Scientist: A glutamate on a strand stands out at this site, next to a patch of hydrophobic side chains. It belongs to a HemN C-terminal domain-containing protein from Devosia, and the binder is an antibody Fv.

Target: MGRDAVLEGAQPLDIEQLQLLAQGRSATASPQQLARIEAKGWLETVGGIHLITLTGRTLLERRPFNLG

Starting design: VH: QVQLVQSGAEVKKPGSSVKVSCKVSGGSFRLSTFNWVRQAPGQGLEWMGRINVDVGRANYAQKFQGRVTITADESTSTAYMELSSLRSEDTAVYYCARTYGNGSLDIWGQGTMVTVSS VL: DIQMTQSPSSLSASVGDRVTITCQASQDVSDLLNWYQHKPGKAPNLLISDGSSLQTGVPSRFSGSGSGTHFTFTISSLQPEDIATYYCQHFLRVEDLTFGQGTKLEIK

Computed backbone of the complex, before any changes:
Amino acid sequence: MGRDAVLEGAQPLDIEQLQLLAQGRSATASPQQLARIEAKGWLETVGGIHLITLTGRTLLERRPFNLG
Amino acid sequence: QVQLVQSGAEVKKPGSSVKVSCKVSGGSFRLSTFNWVRQAPGQGLEWMGRINVDVGRANYAQKFQGRVTITADESTSTAYMELSSLRSEDTAVYYCARTYGNGSLDIWGQGTMVTVSS
Amino acid sequence: DIQMTQSPSSLSASVGDRVTITCQASQDVSDLLNWYQHKPGKAPNLLISDGSSLQTGVPSRFSGSGSGTHFTFTISSLQPEDIATYYCQHFLRVEDLTFGQGTKLEIK
């Protein structure tokens, strides 16, 4: 299971927020929670706007069903 | 398996520059973030900066801003760290380390000794 | 920048002892804290990610706990091969991945 390090530490909230961003919608989680998602490399902030990264899209693509 | 192989030891004069390479085999280069960490004799680990290959953005520790440049070359699967205006206190072992995203540094190179002396 | 303070800076213990090292962050870093082992002449080795997640191949005697500002690293039964310096490290901000000052562990 260590082969897919892109999934490390992913939680249902992370998936929910990344799905919103992938749909072009605004994130709804707290600044602290969004900072965690950015620290994992799944989103980045450019000019105050949160954008899903390639790693974030890869997480959505590979995620197990129990994360949503 | 993922491996990081760094370039060999270097001896440099004060005021010069050093460029250390970190060649990667295995894994996804494009999903990777490469970090550079050094350890001076008798000191702890010190993070210098990183490059996210996907985004193409480097971020540097404040202490090294203006002296360090970190780059990645996807065609050769190699990350680089260049440190300029070398001083004797830059004598250290320099490590490259990889993660996917900005998370844990799970794969490390073998280290490169850089000695700065007159 | 977020400050990371480890305690103790060094310790000496006997084989079989329970060893505890703590790390305190100057700000809430959530669970974004890792523990590394660094033996002389070798590259650092990631033991625990995200506060408590044991890395593949790491013996189960190693564990981590905590979130926010206070983190604990434990070796349940110290072995001779555990002689090393141990570091905590946060990664909350993209320009600030700070290591603690390290804890040097020796065997009596």
């Amino acid at each position: 299971m260590g082969r897919d390090a892109v999934l490390e530490g992913a939680q249902p909230l992370d998936i929910e927020q990344l799905q919103l961003l992938a749909q072009g919608r605004s994130a709804t989680a707290s600044p602290q929670q969004l900072a965690r998602i950015e620290a994992k490399g799944w989103l980045e902030t450019v000019g105050g706007i949160h954008l899903i990264t390639l790693t974030g899209r890869t997480l959505l693509e590979r995620r197990p069903f129990n994360l949503g | 398996q993922v491996q990081l192989v760094q370039s060999g030891a270097e001896v440099k004069k004060p005021g010069s520059s050093v460029k250390v390479s970190c060649k990667v085999s295995g894994g996804s280069f494009r999903l990777s973030t490469f970090n550079w960490v050094r350890q001076a004799p008798g000191q702890g680990l010190e993070w210098m900066g990183r490059i996210n290959v996907d985004v193409g953005r480097a971020n540097y520790a404040q202490k090294f801003q203006g002296r360090v440049t970190i780059t990645a070359d996807e065609s050769t699967s190699t990350a680089y760290m260049e440190l300029s205006s070398l001083r004797s206190e830059d004598t250290a072992v320099y490590y490259c380390a990889r993660t996917y995203g900005n998370g844990s540094l799970d794969i490390w190179g073998q280290g490169t000794m850089v000695t700065v002396s007159s | 920048d977020i400050q990371m303070t480890q305690s103790p800076s060094s310790l000496s213990a006997s084989v079989g002892d329970r060893v505890t090292i703590t790390c305190q962050a100057s700000q809430d870093v959530s669970d974004l804290l890792n523990w590394y082992q660094h033996k002389p002449g070798k590259a650092p080795n990631l033991l625990i990610s995200d506060g408590s997640s044991l890395q593949t191949g790491v013996p189960s005697r190693f564990s981590g706990s905590g979130s926010g500002t206070h983190f604990t690293f434990t070796i349940s039964s110290l072995q001779p091969e555990d002689i090393a310096t141990y570091y905590c490290q946060h990664f909350l901000r993209v320009e600030d991945l700070t290591f603690g000052q390290g804890t040097k562990l020796e065997i009596k």

Where does the binder sit?

Colleague: With each chain numbered sequentially, that glutamate is target E44, which forms a salt bridge with VH R57. VH also lies against the target helix bearing L54, T55 and T58, while VL meets target E8, R36, A39 and K40. Every effect rests on a modelled interface, so structures and outcomes alike are computed, not measured.

Scientist: Describe how the variant with VH V55→Y, R57→T and N102→G binds compared with the start.

Colleague: It is predicted to bind more tightly and becomes the best design so far. In CDR-H2, V55 touches only target E44, whereas tyrosine also covers V46, L51 and T53 and hydrogen-bonds to the I52 backbone. VH T57 hydrogen-bonds to target E44 and meets V46, while VH R50 takes over the salt bridge. In CDR-H3, N102's hydrogen bond to target E38 gives way to glycine backbone bonds with A5 and K40. Broader hydrophobic cover plausibly helps, though the substitutions share the credit.

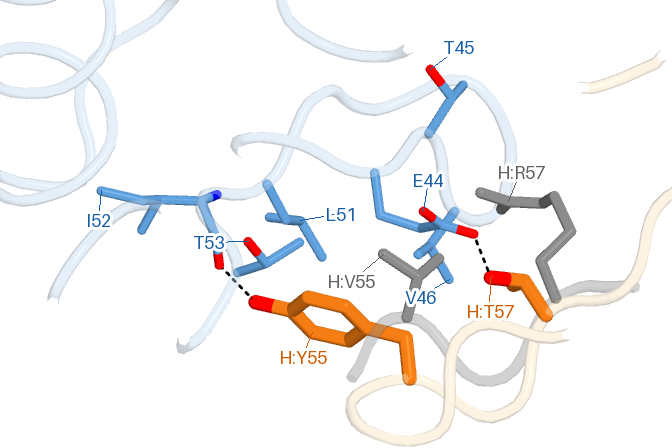
VH V55→Y and R57→T near target E44, V46 and L51, with the old binder laid onto the new pose, old side chains gray, new ones orange and target residues blue. These views use one predicted model apiece and draw its polar contacts as dashes; the description keeps to bonds found in a majority of the models.

Scientist: Do VH Y100→Q and VL L32→F raise, lower or preserve binding?

Colleague: They lower predicted binding and are dropped. Glutamine still touches target V6, and phenylalanine extends from R36 to A39 and K40. However, VL S49 loses its hydrogen bond to target E8, and VL D50 its packing there, which may outweigh the added contact.

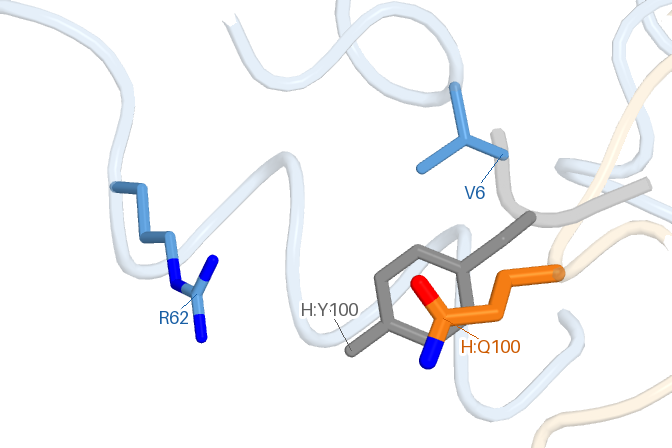
VH Y100→Q with target V6 and R62.

Scientist: Which way do VH L31→R and VL V94→Y shift affinity?

Colleague: Downward, by prediction, so neither stays. In CDR-H1, arginine keeps leucine's contacts with target L54 and T55 and adds a hydrogen bond to T58. Tyrosine rests against target E38, as valine does. These contacts don't explain the drop.

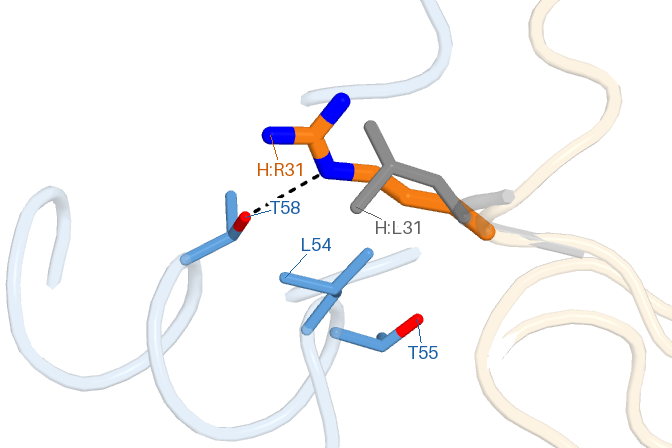
VH L31→R with target L54, T55 and T58.

Scientist: Is the variant with VH G102→R and S104→T going to bind worse?

Colleague: Yes, much worse in the prediction, and it is discarded. Glycine's backbone bonds vanish, and arginine brings its positive charge up against target K40. The pose shifts, and contacts between VL and target E8 are lost. VH 104 has no stable contact either way, so crowding and repulsion at 102 seem the likelier cause.

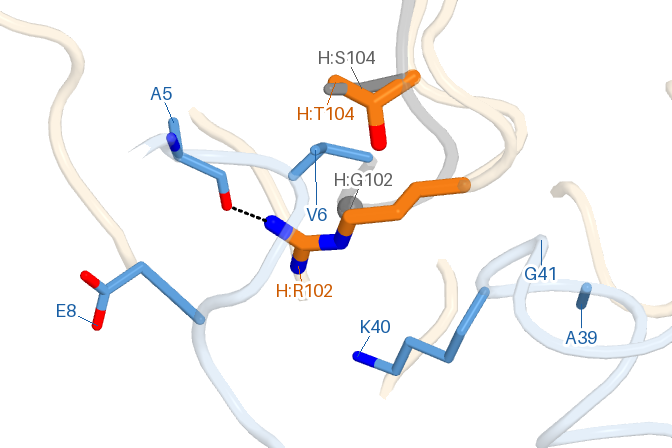
VH G102→R and S104→T near target A5, A39 and K40, with the old binder laid onto the new pose.

Scientist: How does the variant with VH D54→E and L105→F compare with the best design so far?

Colleague: It is predicted to outperform it, and both substitutions carry forward. The longer glutamate keeps the hydrogen bond to the target L54 backbone and also reaches T53. VH N52 gains a hydrogen bond to target E44, although VH Y55 and Y100 lose packing on I52 and V6, respectively. Neither residue at VH 105 holds a target contact, so any contribution there is probably indirect.

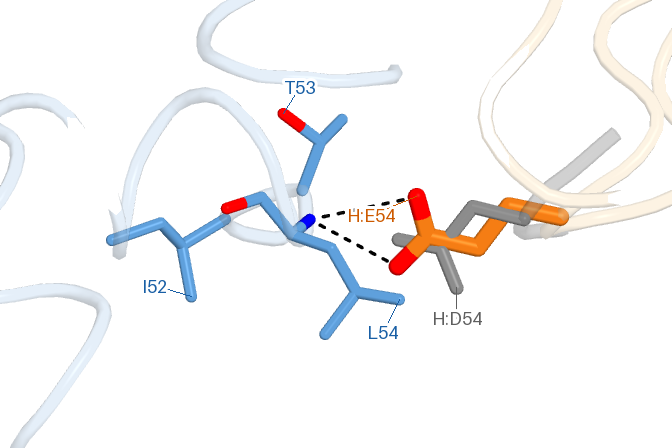
VH D54→E with target I52, T53 and L54.

Scientist: Is it fair to say that VH Y55→V with G102→N outperforms that design?

Colleague: No, it is predicted to underperform by a wide margin, so both reversions are rejected. Valine retains only target E44, giving up the hydrophobic patch and the I52 backbone bond. Asparagine loses glycine's backbone bond with target K40 and merely grazes A39. VL also loses contacts with target E8.

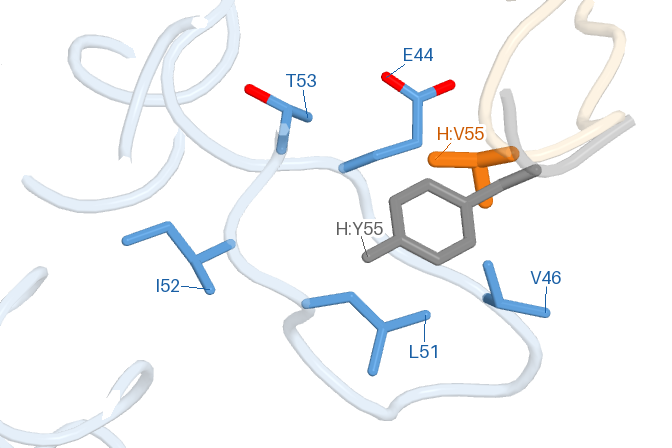
VH Y55→V with target E44, V46, L51 and I52.

Scientist: Describe how the variant with VH G102→Y, VL S30→R and VL F91→L binds.

Colleague: Far more weakly, the prediction says, and it is set aside. No reliable pose emerges, so its contacts are unknown. It replaces the glycine bonded to target K40 and the phenylalanine against A39, while VL S30 has no stable contact to lose. Bulk at VH 102 is one suspect.

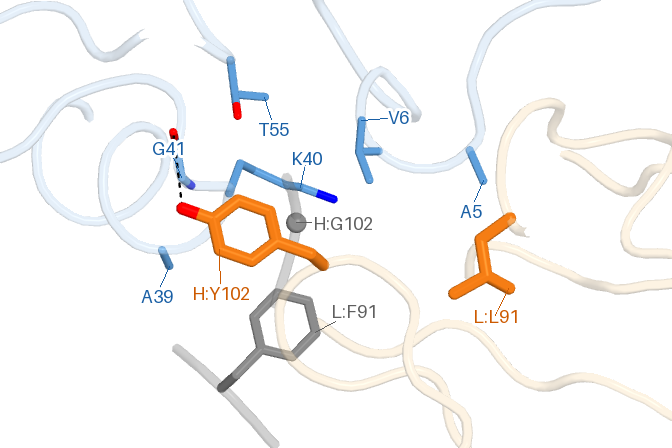
VH G102→Y and VL F91→L with target A5, A39 and K40.

Scientist: Do VH Y55→V, VH T57→R and VL F91→Y raise, lower or preserve binding?

Colleague: They lower it sharply in the model, and the variant is dropped. Arginine forms a salt bridge with target E44, and VL Y91 adds a hydrogen bond to target K40. But neither VH 55 nor 57 now covers target V46, and the L51, I52 and T53 contacts go too. The polar gains apparently cannot replace that cover.

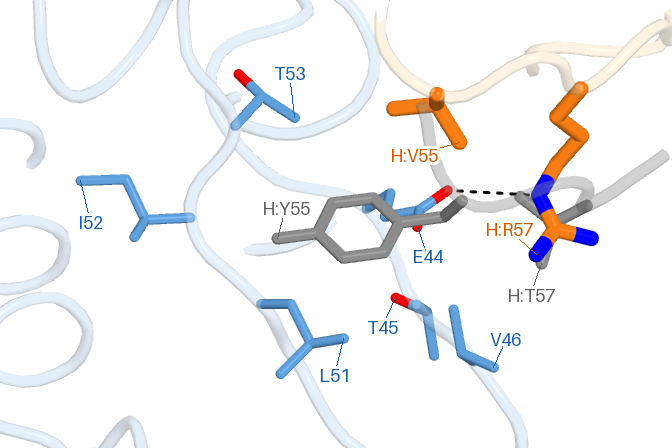
VH Y55→V and T57→R with target E44, V46 and L51.

Scientist: Predict the direction of affinity with VH R30→K, R50→I and Y100→L.

Colleague: Steeply downward is the prediction, so none is kept. Lysine packs against target L54 and leucine against V6, where the old residues only brush the target. Isoleucine, though, removes the salt bridge to target E44, and VH N52's hydrogen bond to it disappears too. Leaving that carboxylate short of partners is a plausible cost.

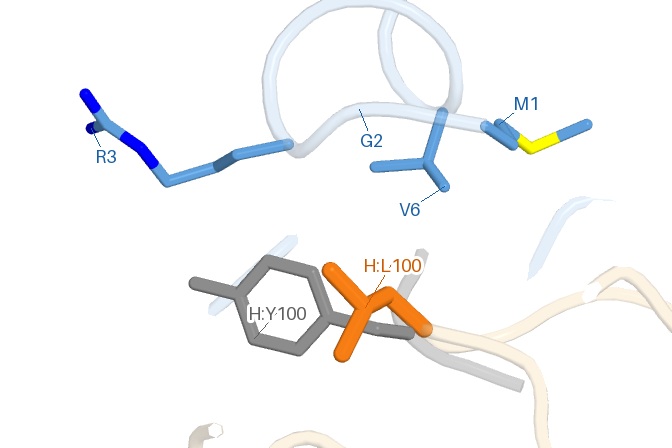
VH Y100→L with target G2, R3 and V6.

Scientist: Is the variant with VH N52→D, VL S30→T and VL R93→Y going to bind worse?

Colleague: Yes, it is expected to bind far worse and is rejected. Its pose is too uncertain to read. VH N52 hydrogen-bonds to target E44, so aspartate there might repel that glutamate. The replaced VL residues contribute little, with only R93 skimming target A35.

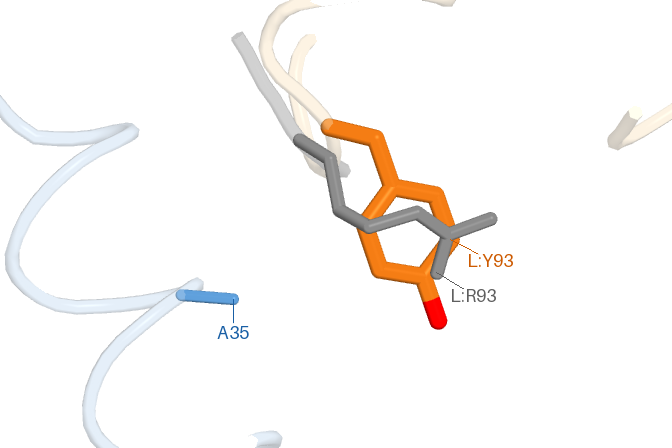
VL R93→Y near target A35, with the variant laid onto the earlier design's pose.

Scientist: How does the variant with VH R30→Y, VH G103→D and VL L92→W compare in affinity?

Colleague: It falls far short in the prediction and is not kept. The original residues lightly touch target L54, A39 and A35, and the variant finds no dependable pose. Added bulk or charge near the small alanines might interfere, but the cause is unresolved.

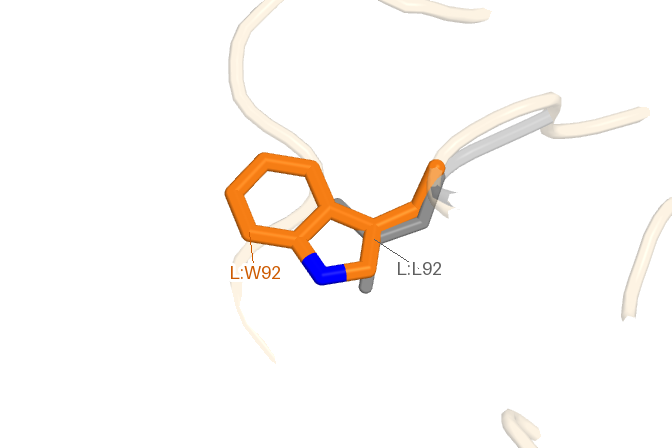
VL L92→W laid onto the earlier design's pose, with no target residue close enough to draw.

Scientist: Would you say that VH E54→I with VL S30→L outperforms the best design so far?

Colleague: No, predicted binding is weaker, so both are dropped. Isoleucine still touches target L54 but cannot hydrogen-bond to its backbone through the side chain, and it loses T53. VH N52's bond to target E44 also goes. The leucine's new contact with target R36 apparently does not compensate.

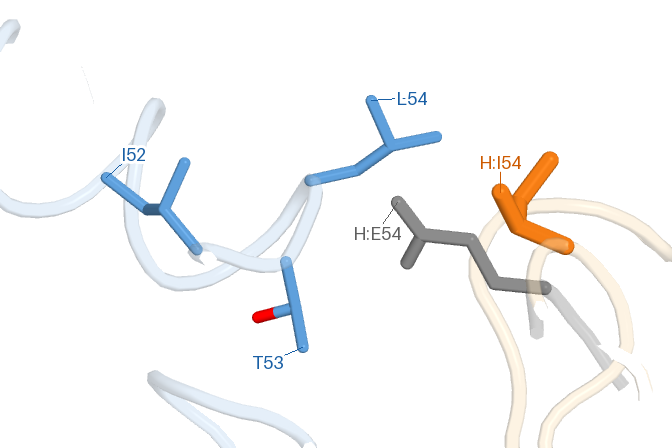
VH E54→I with target I52, T53 and L54.

Scientist: Describe how the variant with VH R30→W, VH L31→K and VL S49→T binds.

Colleague: About as well as the best design so far, by prediction, so that design stands. Tryptophan gives up a faint contact with target L54, while lysine lies against L54 as leucine does. The framework threonine hydrogen-bonds to target E8, which serine only brushes here. These positions seem fairly tolerant.

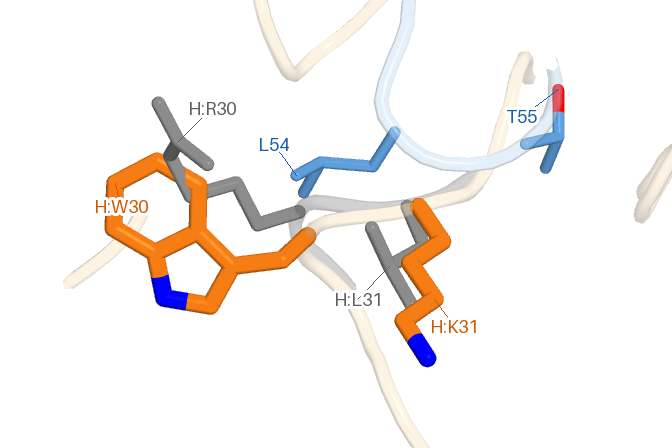
VH L31→K and R30→W with target L54 and T55.

Scientist: Do VH L31→M, VL S53→N and VL F91→Y raise, lower or preserve binding?

Colleague: They raise predicted binding, and all carry forward. Flexible methionine spans target L54 and T55, where leucine meets just L54. In CDR-L2, asparagine keeps the hydrogen bond to target E8 and adds packing, which VL D50 loses. In CDR-L3, tyrosine stays on target A39 while its hydroxyl can bond to K40. Each extends an existing contact, but none is tested alone.

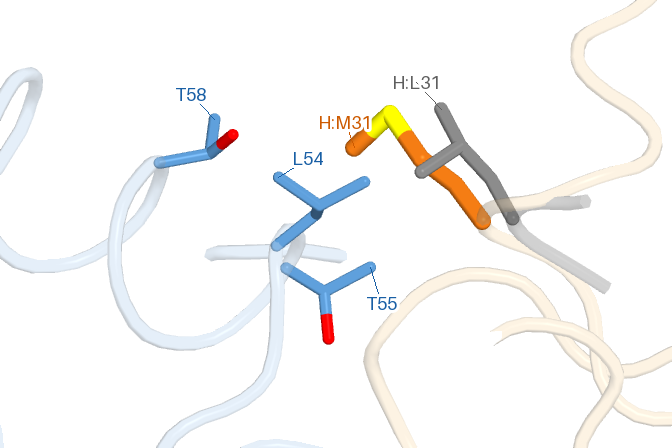
VH L31→M with target L54, T55 and T58.

Scientist: Which way do VH V53→A, VL S30→D and VL S49→Y move affinity?

Colleague: Neither way; predicted affinity is about unchanged, and they are not adopted. VH 53 remains without stable contact, and aspartate just grazes target R36. Tyrosine trades serine's hydrogen bond to target E8 for packing, and VL D50 no longer sits near that like charge. Gains and losses may cancel.

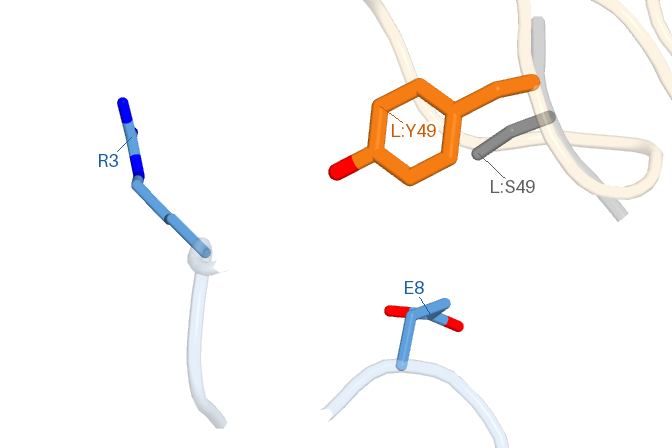
VL S49→Y with target R3 and E8.

Scientist: Is the variant with VH M31→L, E54→D and T57→S going to bind worse?

Colleague: Yes, the prediction is worse, so it is discarded. Leucine matches methionine's contacts here. Aspartate keeps the bond to the target L54 backbone but loses T53, and serine keeps the bond to E44 but, lacking threonine's methyl, loses V46. VH N52 also stops bonding to target E44. The shorter side chains probably fit less closely.

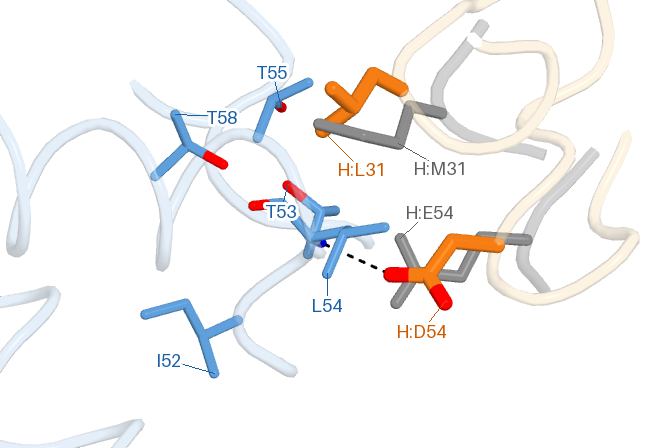
VH E54→D and M31→L with target T53, L54 and T55.

Scientist: How does the variant with VH E54→D, VL G51→A and VL N53→T compare?

Colleague: It is predicted to fall short and is not kept. Aspartate retains the bond to the target L54 backbone without glutamate's packing, and VH N52 again loses its bond to target E44. Threonine scarcely reaches target E8, where asparagine hydrogen-bonds, and VL 51 has no stable contact. Either loss could matter.

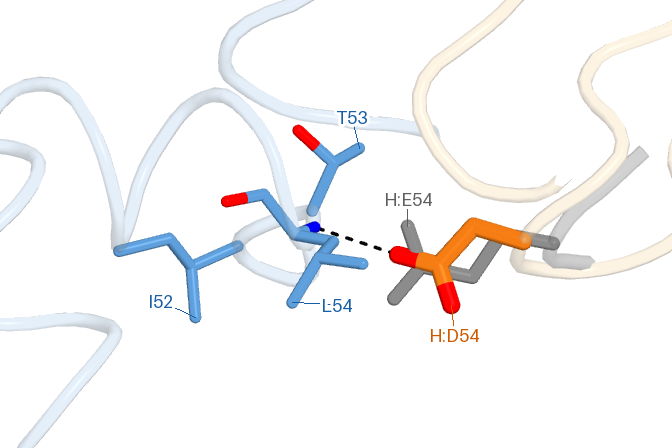
VH E54→D with target I52, T53 and L54.

Scientist: Is it fair to say that VH Y55→F, VH G102→S and VL G51→A together outperform the best design so far?

Colleague: No, predicted performance is on par, so nothing changes. Phenylalanine loses the bond to target I52 but still covers E44, V46, L51 and T53, suggesting that the ring matters more than the hydroxyl. Serine keeps the backbone bond with target K40, and VH G101 gains one to target W42. VL A51 still makes no stable contact.

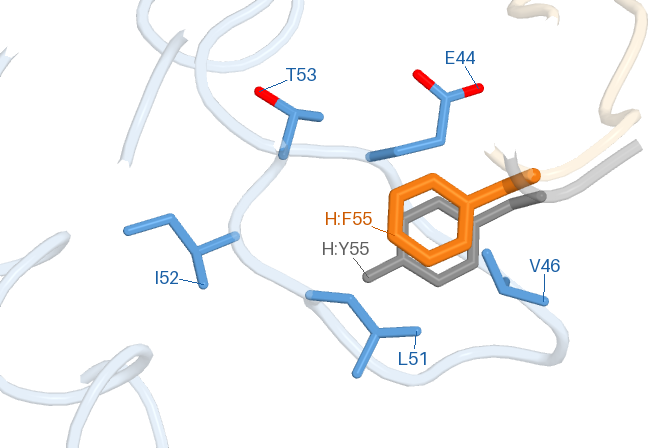
VH Y55→F with target E44, V46, L51 and I52.

Scientist: Which design is best overall?

Colleague: The one carrying VH L31→M, D54→E, V55→Y, R57→T, N102→G and L105→F, with VL S53→N and F91→Y. It is predicted to bind far better than the start, with a confidently modelled interface.

Final design: VH: QVQLVQSGAEVKKPGSSVKVSCKVSGGSFRMSTFNWVRQAPGQGLEWMGRINVEYGTANYAQKFQGRVTITADESTSTAYMELSSLRSEDTAVYYCARTYGGGSFDIWGQGTMVTVSS VL: DIQMTQSPSSLSASVGDRVTITCQASQDVSDLLNWYQHKPGKAPNLLISDGSNLQTGVPSRFSGSGSGTHFTFTISSLQPEDIATYYCQHYLRVEDLTFGQGTKLEIK

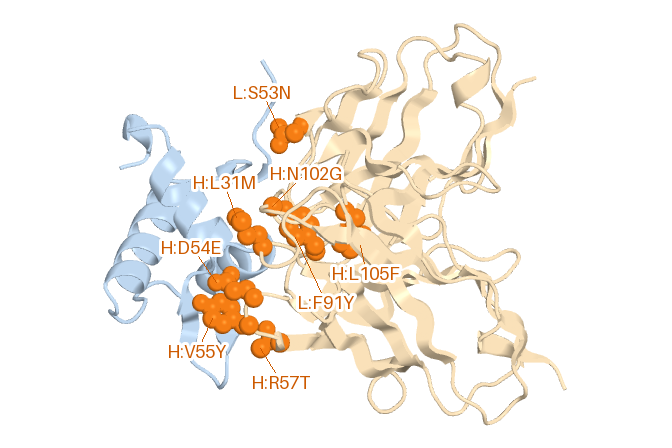
The whole final complex, target pale blue and binder pale orange, with side chains that differ from the start as orange spheres.

Scientist: What does this target want from a binder?

Colleague: Since the substitutions come in groups, each preference is an inference. The predictions favor a CDR-H2 that surrounds target E44 with a positive charge at VH 50 and hydrogen-bonding side chains at VH 52 and 57. They favor an aromatic ring at VH 55 over target V46 and L51, helped by threonine at VH 57, and glutamate at VH 54 reaching target T53 and the L54 backbone.

VH 102 does best small, as glycine or serine, with its backbone against target K40. Around that core, the predictions favor methionine at VH 31 on target L54 and T55, asparagine at VL 53 for E8, and tyrosine at VL 91 for A39 and K40.

They disfavor bulk or positive charge at VH 102, valine at VH 55, a shorter or nonpolar residue at VH 54, and removing target E44's partners or placing another acid beside it.